# Nanobody designs against a VCBS repeat-containing protein from Aliiroseovarius

Target sequence: MSRFQIVKPVLSASLIGGIASALVMGSAGLSQEGTGQGYGANRSAAFAPALAAYEAELAQDCAAFEKGELHIAPGGLQSVADFNGDGITDPVLDTGVYSCSSMASFNRGTGGRVITVFVSDQTAEQGYQRFEFLGEGKVIVSLGDRAILLLAQHGSGCGRSGAEICFGAYSWSEGAFISLGGEVTPVR

Starting nanobody, numbered sequentially: QVQLVESGGGLVQAGGSLRLSCAASGSIPDIIGMGWYRQAPGKQRELVAAIVGGVETYYADSVKGRFTISRDNAKNTVYLQMNSLKPGDTAVYYCNLKGIIGQRGYDYWGQGTQVTVSS

The predicted pose of the binder on its target:
Amino acid sequence: MSRFQIVKPVLSASLIGGIASALVMGSAGLSQEGTGQGYGANRSAAFAPALAAYEAELAQDCAAFEKGELHIAPGGLQSVADFNGDGITDPVLDTGVYSCSSMASFNRGTGGRVITVFVSDQTAEQGYQRFEFLGEGKVIVSLGDRAILLLAQHGSGCGRSGAEICFGAYSWSEGAFISLGGEVTPVR
Amino acid sequence: QVQLVESGGGLVQAGGSLRLSCAASGSIPDIIGMGWYRQAPGKQRELVAAIVGGVETYYADSVKGRFTISRDNAKNTVYLQMNSLKPGDTAVYYCNLKGIIGQRGYDYWGQGTQVTVSS
Repeated sequence: MSRFQIVKPVLSASLIGGIASALVMGSAGLSQEGTGQGYGANRSAAFAPALAAYEAELAQDCAAFEKGELHIAPGGLQSVADFNGDGITDPVLDTGVYSCSSMASFNRGTGGRVITVFVSDQTAEQGYQRFEFLGEGKVIVSLGDRAILLLAQHGSGCGRSGAEICFGAYSWSEGAFISLGGEVTPVR
Repeated sequence: QVQLVESGGGLVQAGGSLRLSCAASGSIPDIIGMGWYRQAPGKQRELVAAIVGGVETYYADSVKGRFTISRDNAKNTVYLQMNSLKPGDTAVYYCNLKGIIGQRGYDYWGQGTQVTVSS
């Protein structure tokens, strides 16, 4: 199954010629009960199933391209933020550590590589919802009890030349990340 | 809310050519990849060709040298030029777009267009 929600077209009733109705909903949001999470100190046990499912999806996507093999470098995961304030760390994964033997531009778009945030959610399958961004990297800043995601962006994404890098700042509000506006420019 | 509309399929004799088009409309996501899959009766859907990372092209071994994928970014349209068609290319061809909108990944599919290659 794709790591992304699957969206199929809704067929118009005006076409009778035997083209059957399409799936009218995406594949995301399967009902889920009881994630069994612990707080902070036990985050690898609570998060391991969600990470394993995500990596299996990446491996499947890689294998679909000429039976590619997924390779994982160390260092992509930071598990130090609690964006939604529920006492469970919300890991941030830089997927640039994944490479596919059959595809050099694996898991990348023109805006950079995929950065995936796993926000704890007791109603989600494996206990986490996924939030995805295209970027060149990330920094997490703690301001008291709040965590701010700083997403390194290609300069064209913030009104600069493509060779310049800037940061978008995001905070959690009401079930999603919201942009704090403006941009964060690196200090010397 | 992306809609993908394929066109250009049909019946063609072996050795012939077809050009498929896939136009994306609606709220266009940050695109990771666009491409073509195909599914023959009784077989699994398989990748045919893709443009990933904005620039890198991929082709299944069975179509290399015969098929060419291209993209018109201004129209959000991807094309598949299919030359030297063989009966084994007979399948329903599906357009696919993988992208991010609203901080969520989506995998959009068209309804498909039939390609039939007669011997």

All structures and binding effects here are model predictions, and experiments might show otherwise.

## Design 1

The nanobody's Asp30 was mutated to Glu, Ile100 to Val and Gln103 to Met. Asp30 in CDR1 had grazed target Leu134, while Ile100 in CDR3 lay against target Glu132, Phe133 and Leu134. Gln103 had packed against target Phe131, Phe133 and Phe177, hydrogen-bonding to the Glu132 and Phe177 backbones.

Predicted binding was far weaker, and no reliable pose emerged. Disturbing CDR3's hold on these strands may explain the loss.

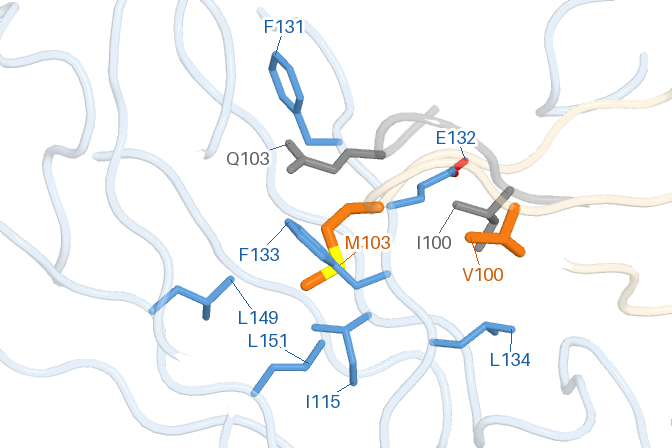
Gln103 to Met and Ile100 to Val, overlaid on the earlier pose near target Phe131 to Leu134, with old side chains gray, new ones orange and target residues blue. The close-ups each come from a single predicted structure, whose polar contacts are dashed; only those that persist from model to model count as bonds in the text.

## Design 2

Ile32 became Leu, Val52 became Ile and Gln103 became Phe. Ile32 had rested on target Arg108, Val52 in CDR2 on target Met103 and Ser105, and Gln103 among the target's phenylalanines.

The design underperformed in silico and could not be placed confidently. Phe lacks glutamine's hydrogen-bonding amide, one possible cause.

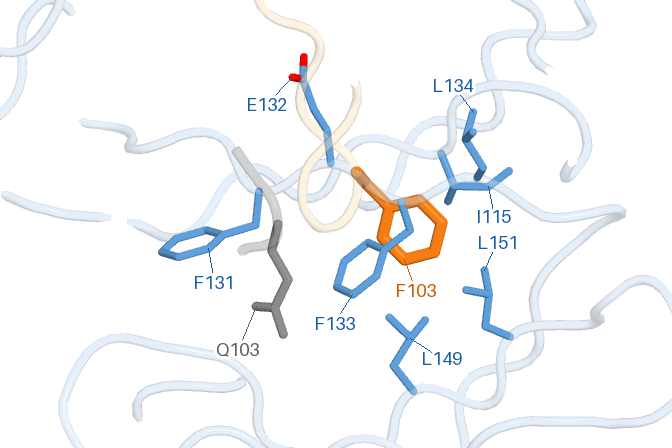
Gln103 to Phe, overlaid on the earlier pose near target Phe131, Glu132 and Phe133.

## Design 3

Next came Asp30 to Phe, Val52 to Ser and Tyr106 to Lys. Asp30 and Tyr106 had only brushed target Leu134 and Val7, respectively, whereas Val52 packed against target Met103 and Ser105.

Together they were predicted to diminish binding. The pose shifted, Phe30 settled on Leu134, Lys106 made no lasting contact, and binder Lys98 gained a salt bridge to target Asp61. Ser52 only skimmed the surface, so lost nonpolar packing may have outweighed the gains.

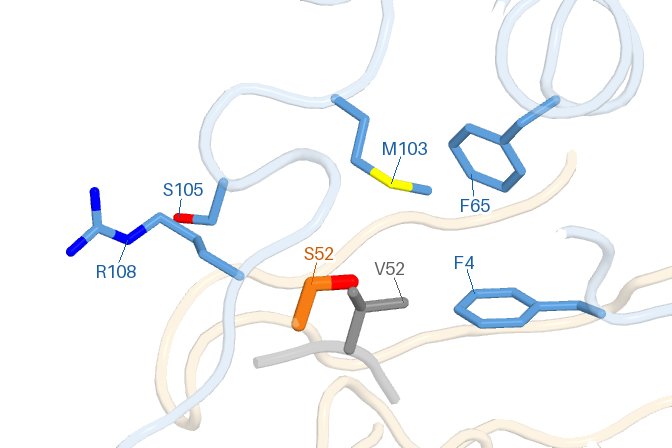
Val52 to Ser, with target Phe4, Met103 and Ser105.

## Design 4

Ile31, which lightly touched target Gly109 and Thr110, was mutated to Val. Gln103, bonded to the backbones of target Glu132 and Phe177, became Ser.

Predicted binding fell sharply, leaving no dependable pose. Serine may be too short to reach Phe177's backbone, though the mutations were not separated.

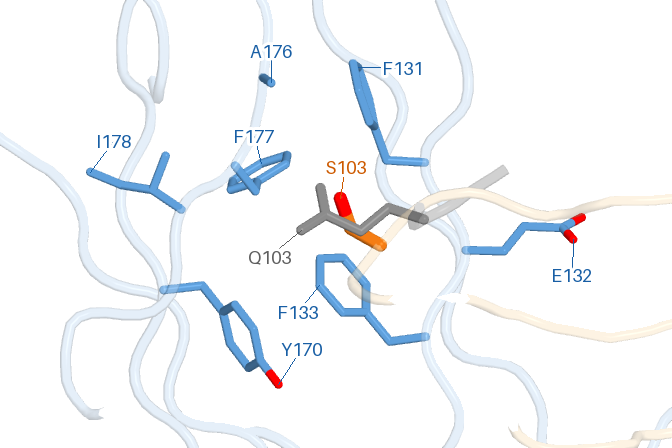
Gln103 to Ser, with target Phe131, Phe133 and Phe177.

## Design 5

This design combined Arg104 to Asn, Tyr106 to Asn and Asp107 to Met in CDR3. Arg104 had lain against target Phe131, and Tyr106 had grazed target Val7. Asp107 had hydrogen-bonded to target Ser2 and packed against Ile6.

It underperformed badly in silico, with no trustworthy pose. Shortening Arg104 and removing Asp107's carboxylate could both have loosened the loop's grip.

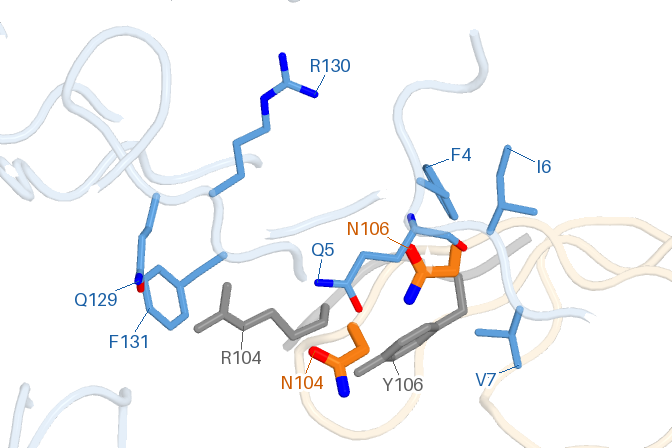
Arg104 to Asn and Tyr106 to Asn, overlaid on the earlier pose near target Val7 and Phe131.

## Design 6

Pro29 was mutated to Thr, Asp30 to Gly and Gly105 to Arg. Pro29 had no stable contact, Asp30 brushed target Leu134, and Gly105 hydrogen-bonded through its backbone to target Glu132.

Predicted binding was stronger, making this the new baseline. In a shifted pose, Arg105 packed against Glu132, formed a salt bridge with it and hydrogen-bonded to target Tyr54 and Asn107. Binder Ile32 also gained packing on target Asn107, and Ile100 on target Val114. Thr29 and Gly30 added no contacts, so the arginine's reach and charge seem the likeliest explanation, although it was not tested alone.

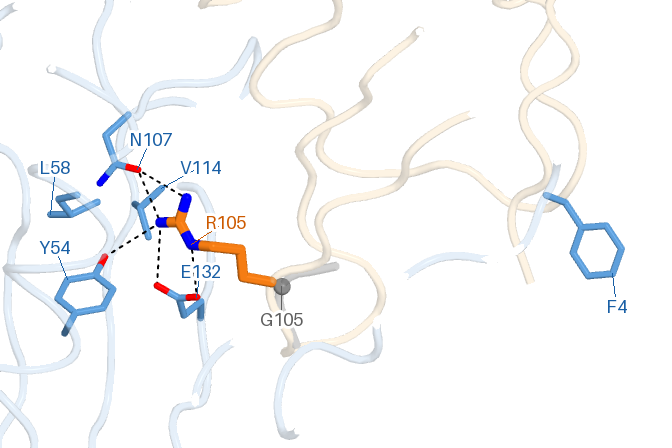
Gly105 to Arg, with target Tyr54, Asn107 and Glu132.

## Design 7

Lys98 became Ile, Ile100 became Phe and Tyr106 became Asp. In the baseline, Lys98 formed a salt bridge with target Asp61, Ile100 packed against target Val114 and Glu132 to Leu134, and Tyr106 had no steady partner.

The combination was predicted to diminish binding greatly. The salt bridge vanished, Phe100 missed Phe133, and Asp106 merely grazed target Arg3. As the pose moved, binder Arg104 lost target Gln129 and Phe131, and binder Tyr58 lost its bond to target Ser105. The missing charge and bulkier ring may both have unseated the nanobody.

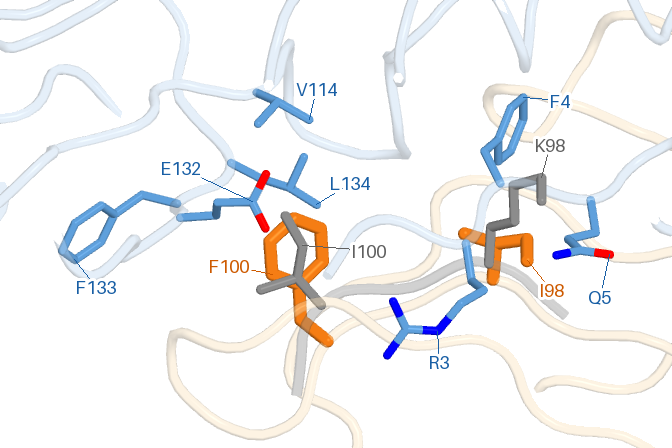
Ile100 to Phe and Lys98 to Ile, with target Val114, Glu132, Phe133 and Leu134.

## Design 8

Ile32, packed against target Asn107, Arg108 and Val114, was shortened to Val. Gly53, which skimmed target Ser105 and Arg108 to Thr110, became Asn.

Predicted binding was weaker. Val32 no longer reached Val114, and Asn53 packed only against Ser105. The larger Asn may fit poorly beside this target loop, but either mutation could be responsible.

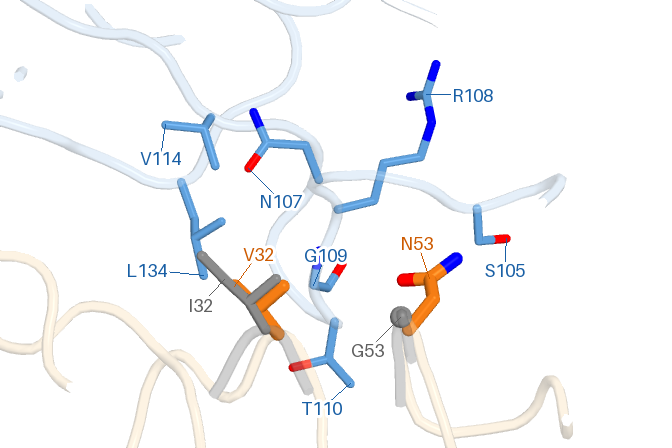
Ile32 to Val and Gly53 to Asn, with target Ser105, Arg108 and Val114.

## Design 9

The mutations were Tyr58 to Ala, Ile100 to Lys and Arg105 to Asn. Tyr58 in CDR2 had packed against target Phe65 and Met103 and bonded to the Ala104 and Ser105 backbones. Ile100 had covered target Val114 and Leu134, and Arg105 had paired with target Glu132.

This design fell far below the baseline in silico and gave no credible pose. Losing a ring and a salt bridge while placing charge on a hydrophobic patch was probably too much.

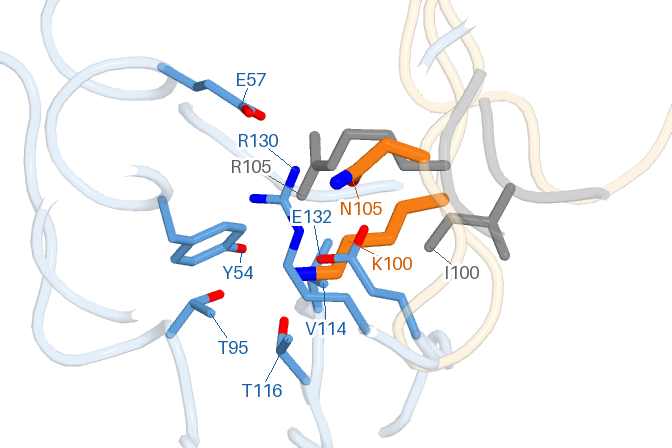
Ile100 to Lys and Arg105 to Asn, overlaid on the earlier pose near target Tyr54, Val114 and Glu132.

## Design 10

Ile32 was mutated to Leu, Gly53 to Ala and Gly99 to Met. Ile32 had contacted target Asn107, Arg108 and Val114, Gly53 had skimmed the same target loop, and Gly99 had no regular partner.

The set was predicted to boost binding and became the baseline. Leu32 kept only Arg108, Ala53 still touched lightly, and Met99 made no steady contact, though binder Val52 gained packing on target Met103. These contacts hardly explain the gain; replacing glycines may have stiffened the binder's loops.

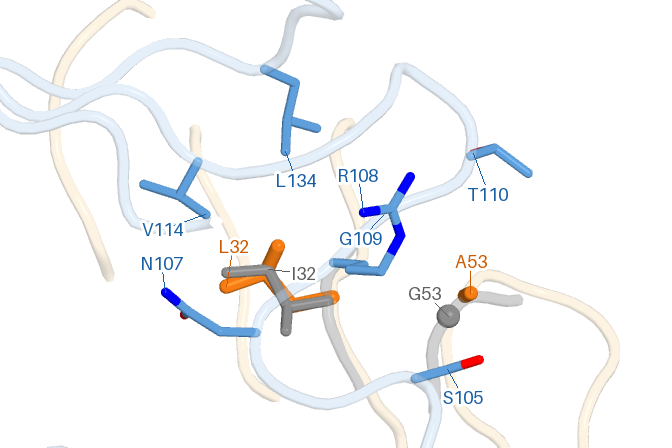
Ile32 to Leu and Gly53 to Ala, with target Ser105, Arg108 and Gly109.

## Design 11

Leu32, resting on target Arg108, became Gln. Gln103, still against target Phe131, Phe133 and Phe177, became Val.

Predicted binding was much weaker, and the pose was uncertain. Valine cannot make a side-chain hydrogen bond, and a polar residue at 32 may also have hurt.

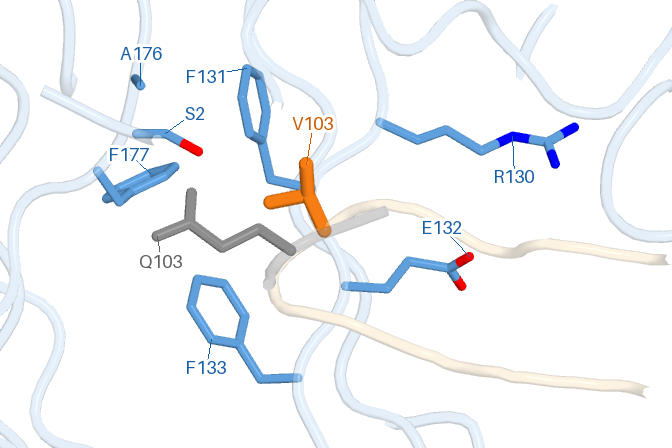
Gln103 to Val, overlaid on the earlier pose near target Phe131, Phe133 and Phe177.

## Design 12

Ile31 to Val and Gln103 to Ser returned, joined by Val55 to Thr. Ile31 had brushed target Gly109 and Thr110, Val55 had no lasting contact, and Gln103 bonded to target Glu132 and Phe177.

The design underperformed heavily in silico. Ser103 kept the aromatic packing and the Glu132 backbone bond but lost the bond to Phe177, suggesting that glutamine's reach matters. The pose shifted, loosening binder Leu32, Val52 and Tyr58. New interactions, including Val31's backbone bond to Thr110 and binder Lys64's salt bridge to target Glu66, did not compensate.

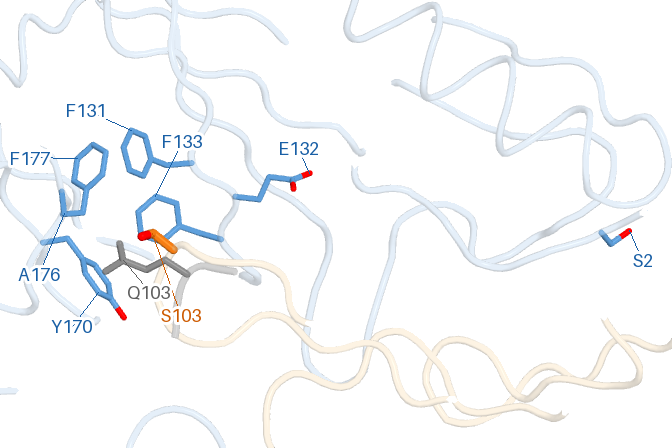
Gln103 to Ser, with target Glu132, Phe133 and Phe177.

## Design 13

Ile31 was mutated to Val, Thr57 to Leu and Ile101 to Arg. Only Ile31 had touched the target with any regularity, lightly, at Gly109 and Thr110.

This design outperformed the baseline in silico and replaced it. The mutated residues gained no contacts, but binder Ala53 now packed against target Gly109, and Leu32 traded target Arg108 for Leu134. The benefit was presumably indirect. Val31's tolerance here points toward Ser103 as the problem in designs 4 and 12.

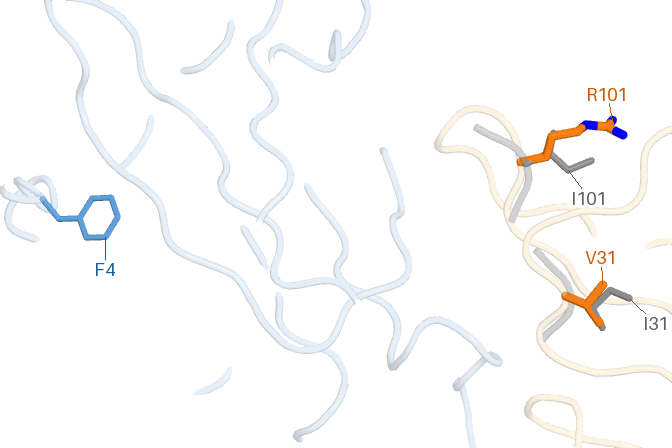
Ile31 to Val and Ile101 to Arg, with target Phe4.

## Design 14

Ala53 reverted to Gly, Gln103 became Phe and Arg105 became Leu. Ala53 had packed against target Gly109, Gln103 had bonded to target Glu132 and Phe177, and Arg105 to target Tyr54, Asn107 and Glu132.

Predicted binding dropped steeply. The nanobody adopted a different pose, with Phe103 against target Gly137, Val139, Ala152 and Phe167, and Leu105 against target Val141. The polar side chains had probably helped specify the original site.

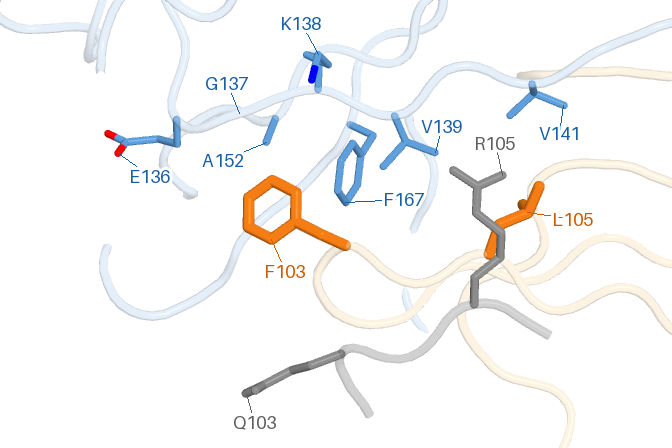
Gln103 to Phe and Arg105 to Leu, with the old binder overlaid on the new pose near target Val139, Val141 and Phe167.

## Design 15

Gly33 was mutated to Gln and Val55 to Thr. Neither original residue had contacted the target consistently.

The pair was predicted to boost binding and was kept. Gln33 grazed target Phe65, while Thr55 found no steady partner. Binder Leu32 regained target Arg108, Val52 packed against Phe65, and framework Leu47 against target Ala64. Leu47 and Tyr58 lost hydrogen bonds to the target backbone, so better packing around Phe65 may have outweighed those losses.

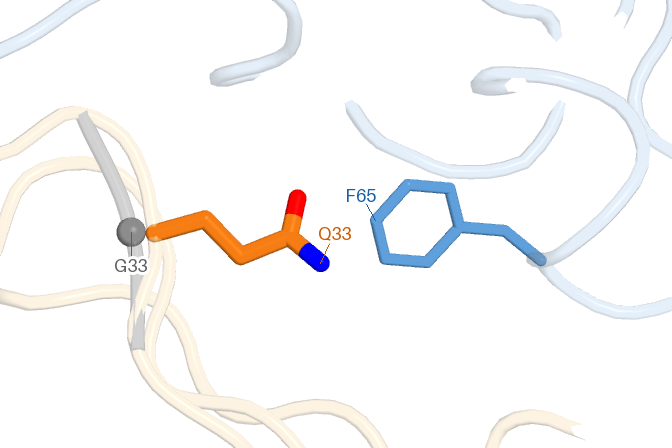
Gly33 to Gln, with target Phe65.

## What the target wants

Design 15 was the best overall, carrying the mutations from designs 6, 10, 13 and 15. Its interface was modelled confidently, and its predicted binding was far stronger than the starting nanobody's.

Final sequence: QVQLVESGGGLVQAGGSLRLSCAASGSITGVLQMGWYRQAPGKQRELVAAIVAGTELYYADSVKGRFTISRDNAKNTVYLQMNSLKPGDTAVYYCNLKMIRGQRRYDYWGQGTQVTVSS

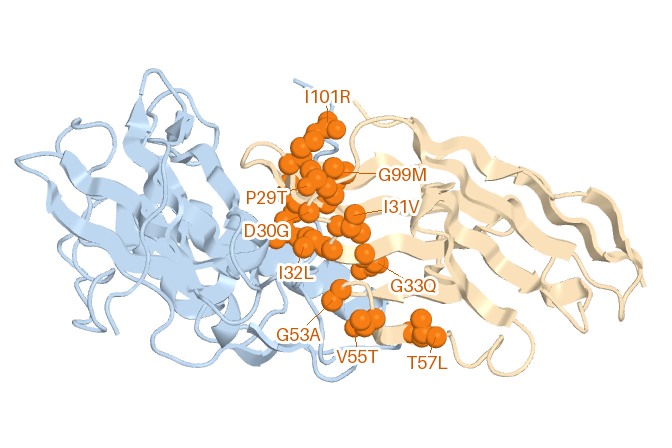
The final complex, with the target pale blue, the binder pale orange and side chains differing from the start as orange spheres.

The predictions favor a CDR3 that grips the target strand around Glu132. They favor Gln103 to lie among the phenylalanines and reach Phe177's backbone, and Arg105 to pair with Glu132 and bond to Tyr54 and Asn107. Alongside these, aliphatic Ile100 covered target Val114 and Leu134, while Arg104 engaged target Gln129 to Phe131.

Across the other binder loops, they favor nonpolar Leu32 against target Arg108 and Leu134, small Ala53 beside target Gly109, and Val52 and aromatic Tyr58 against target Phe65 and Met103. Binder Leu47 added packing on Phe65, and Glu56 hydrogen-bonded to target Ser105.

They argue against replacing Gln103, Ile100 or Arg105, or shrinking Val52 or Tyr58. Every such design underperformed in silico, although each also carried other mutations, so the individual contributions remain inferences.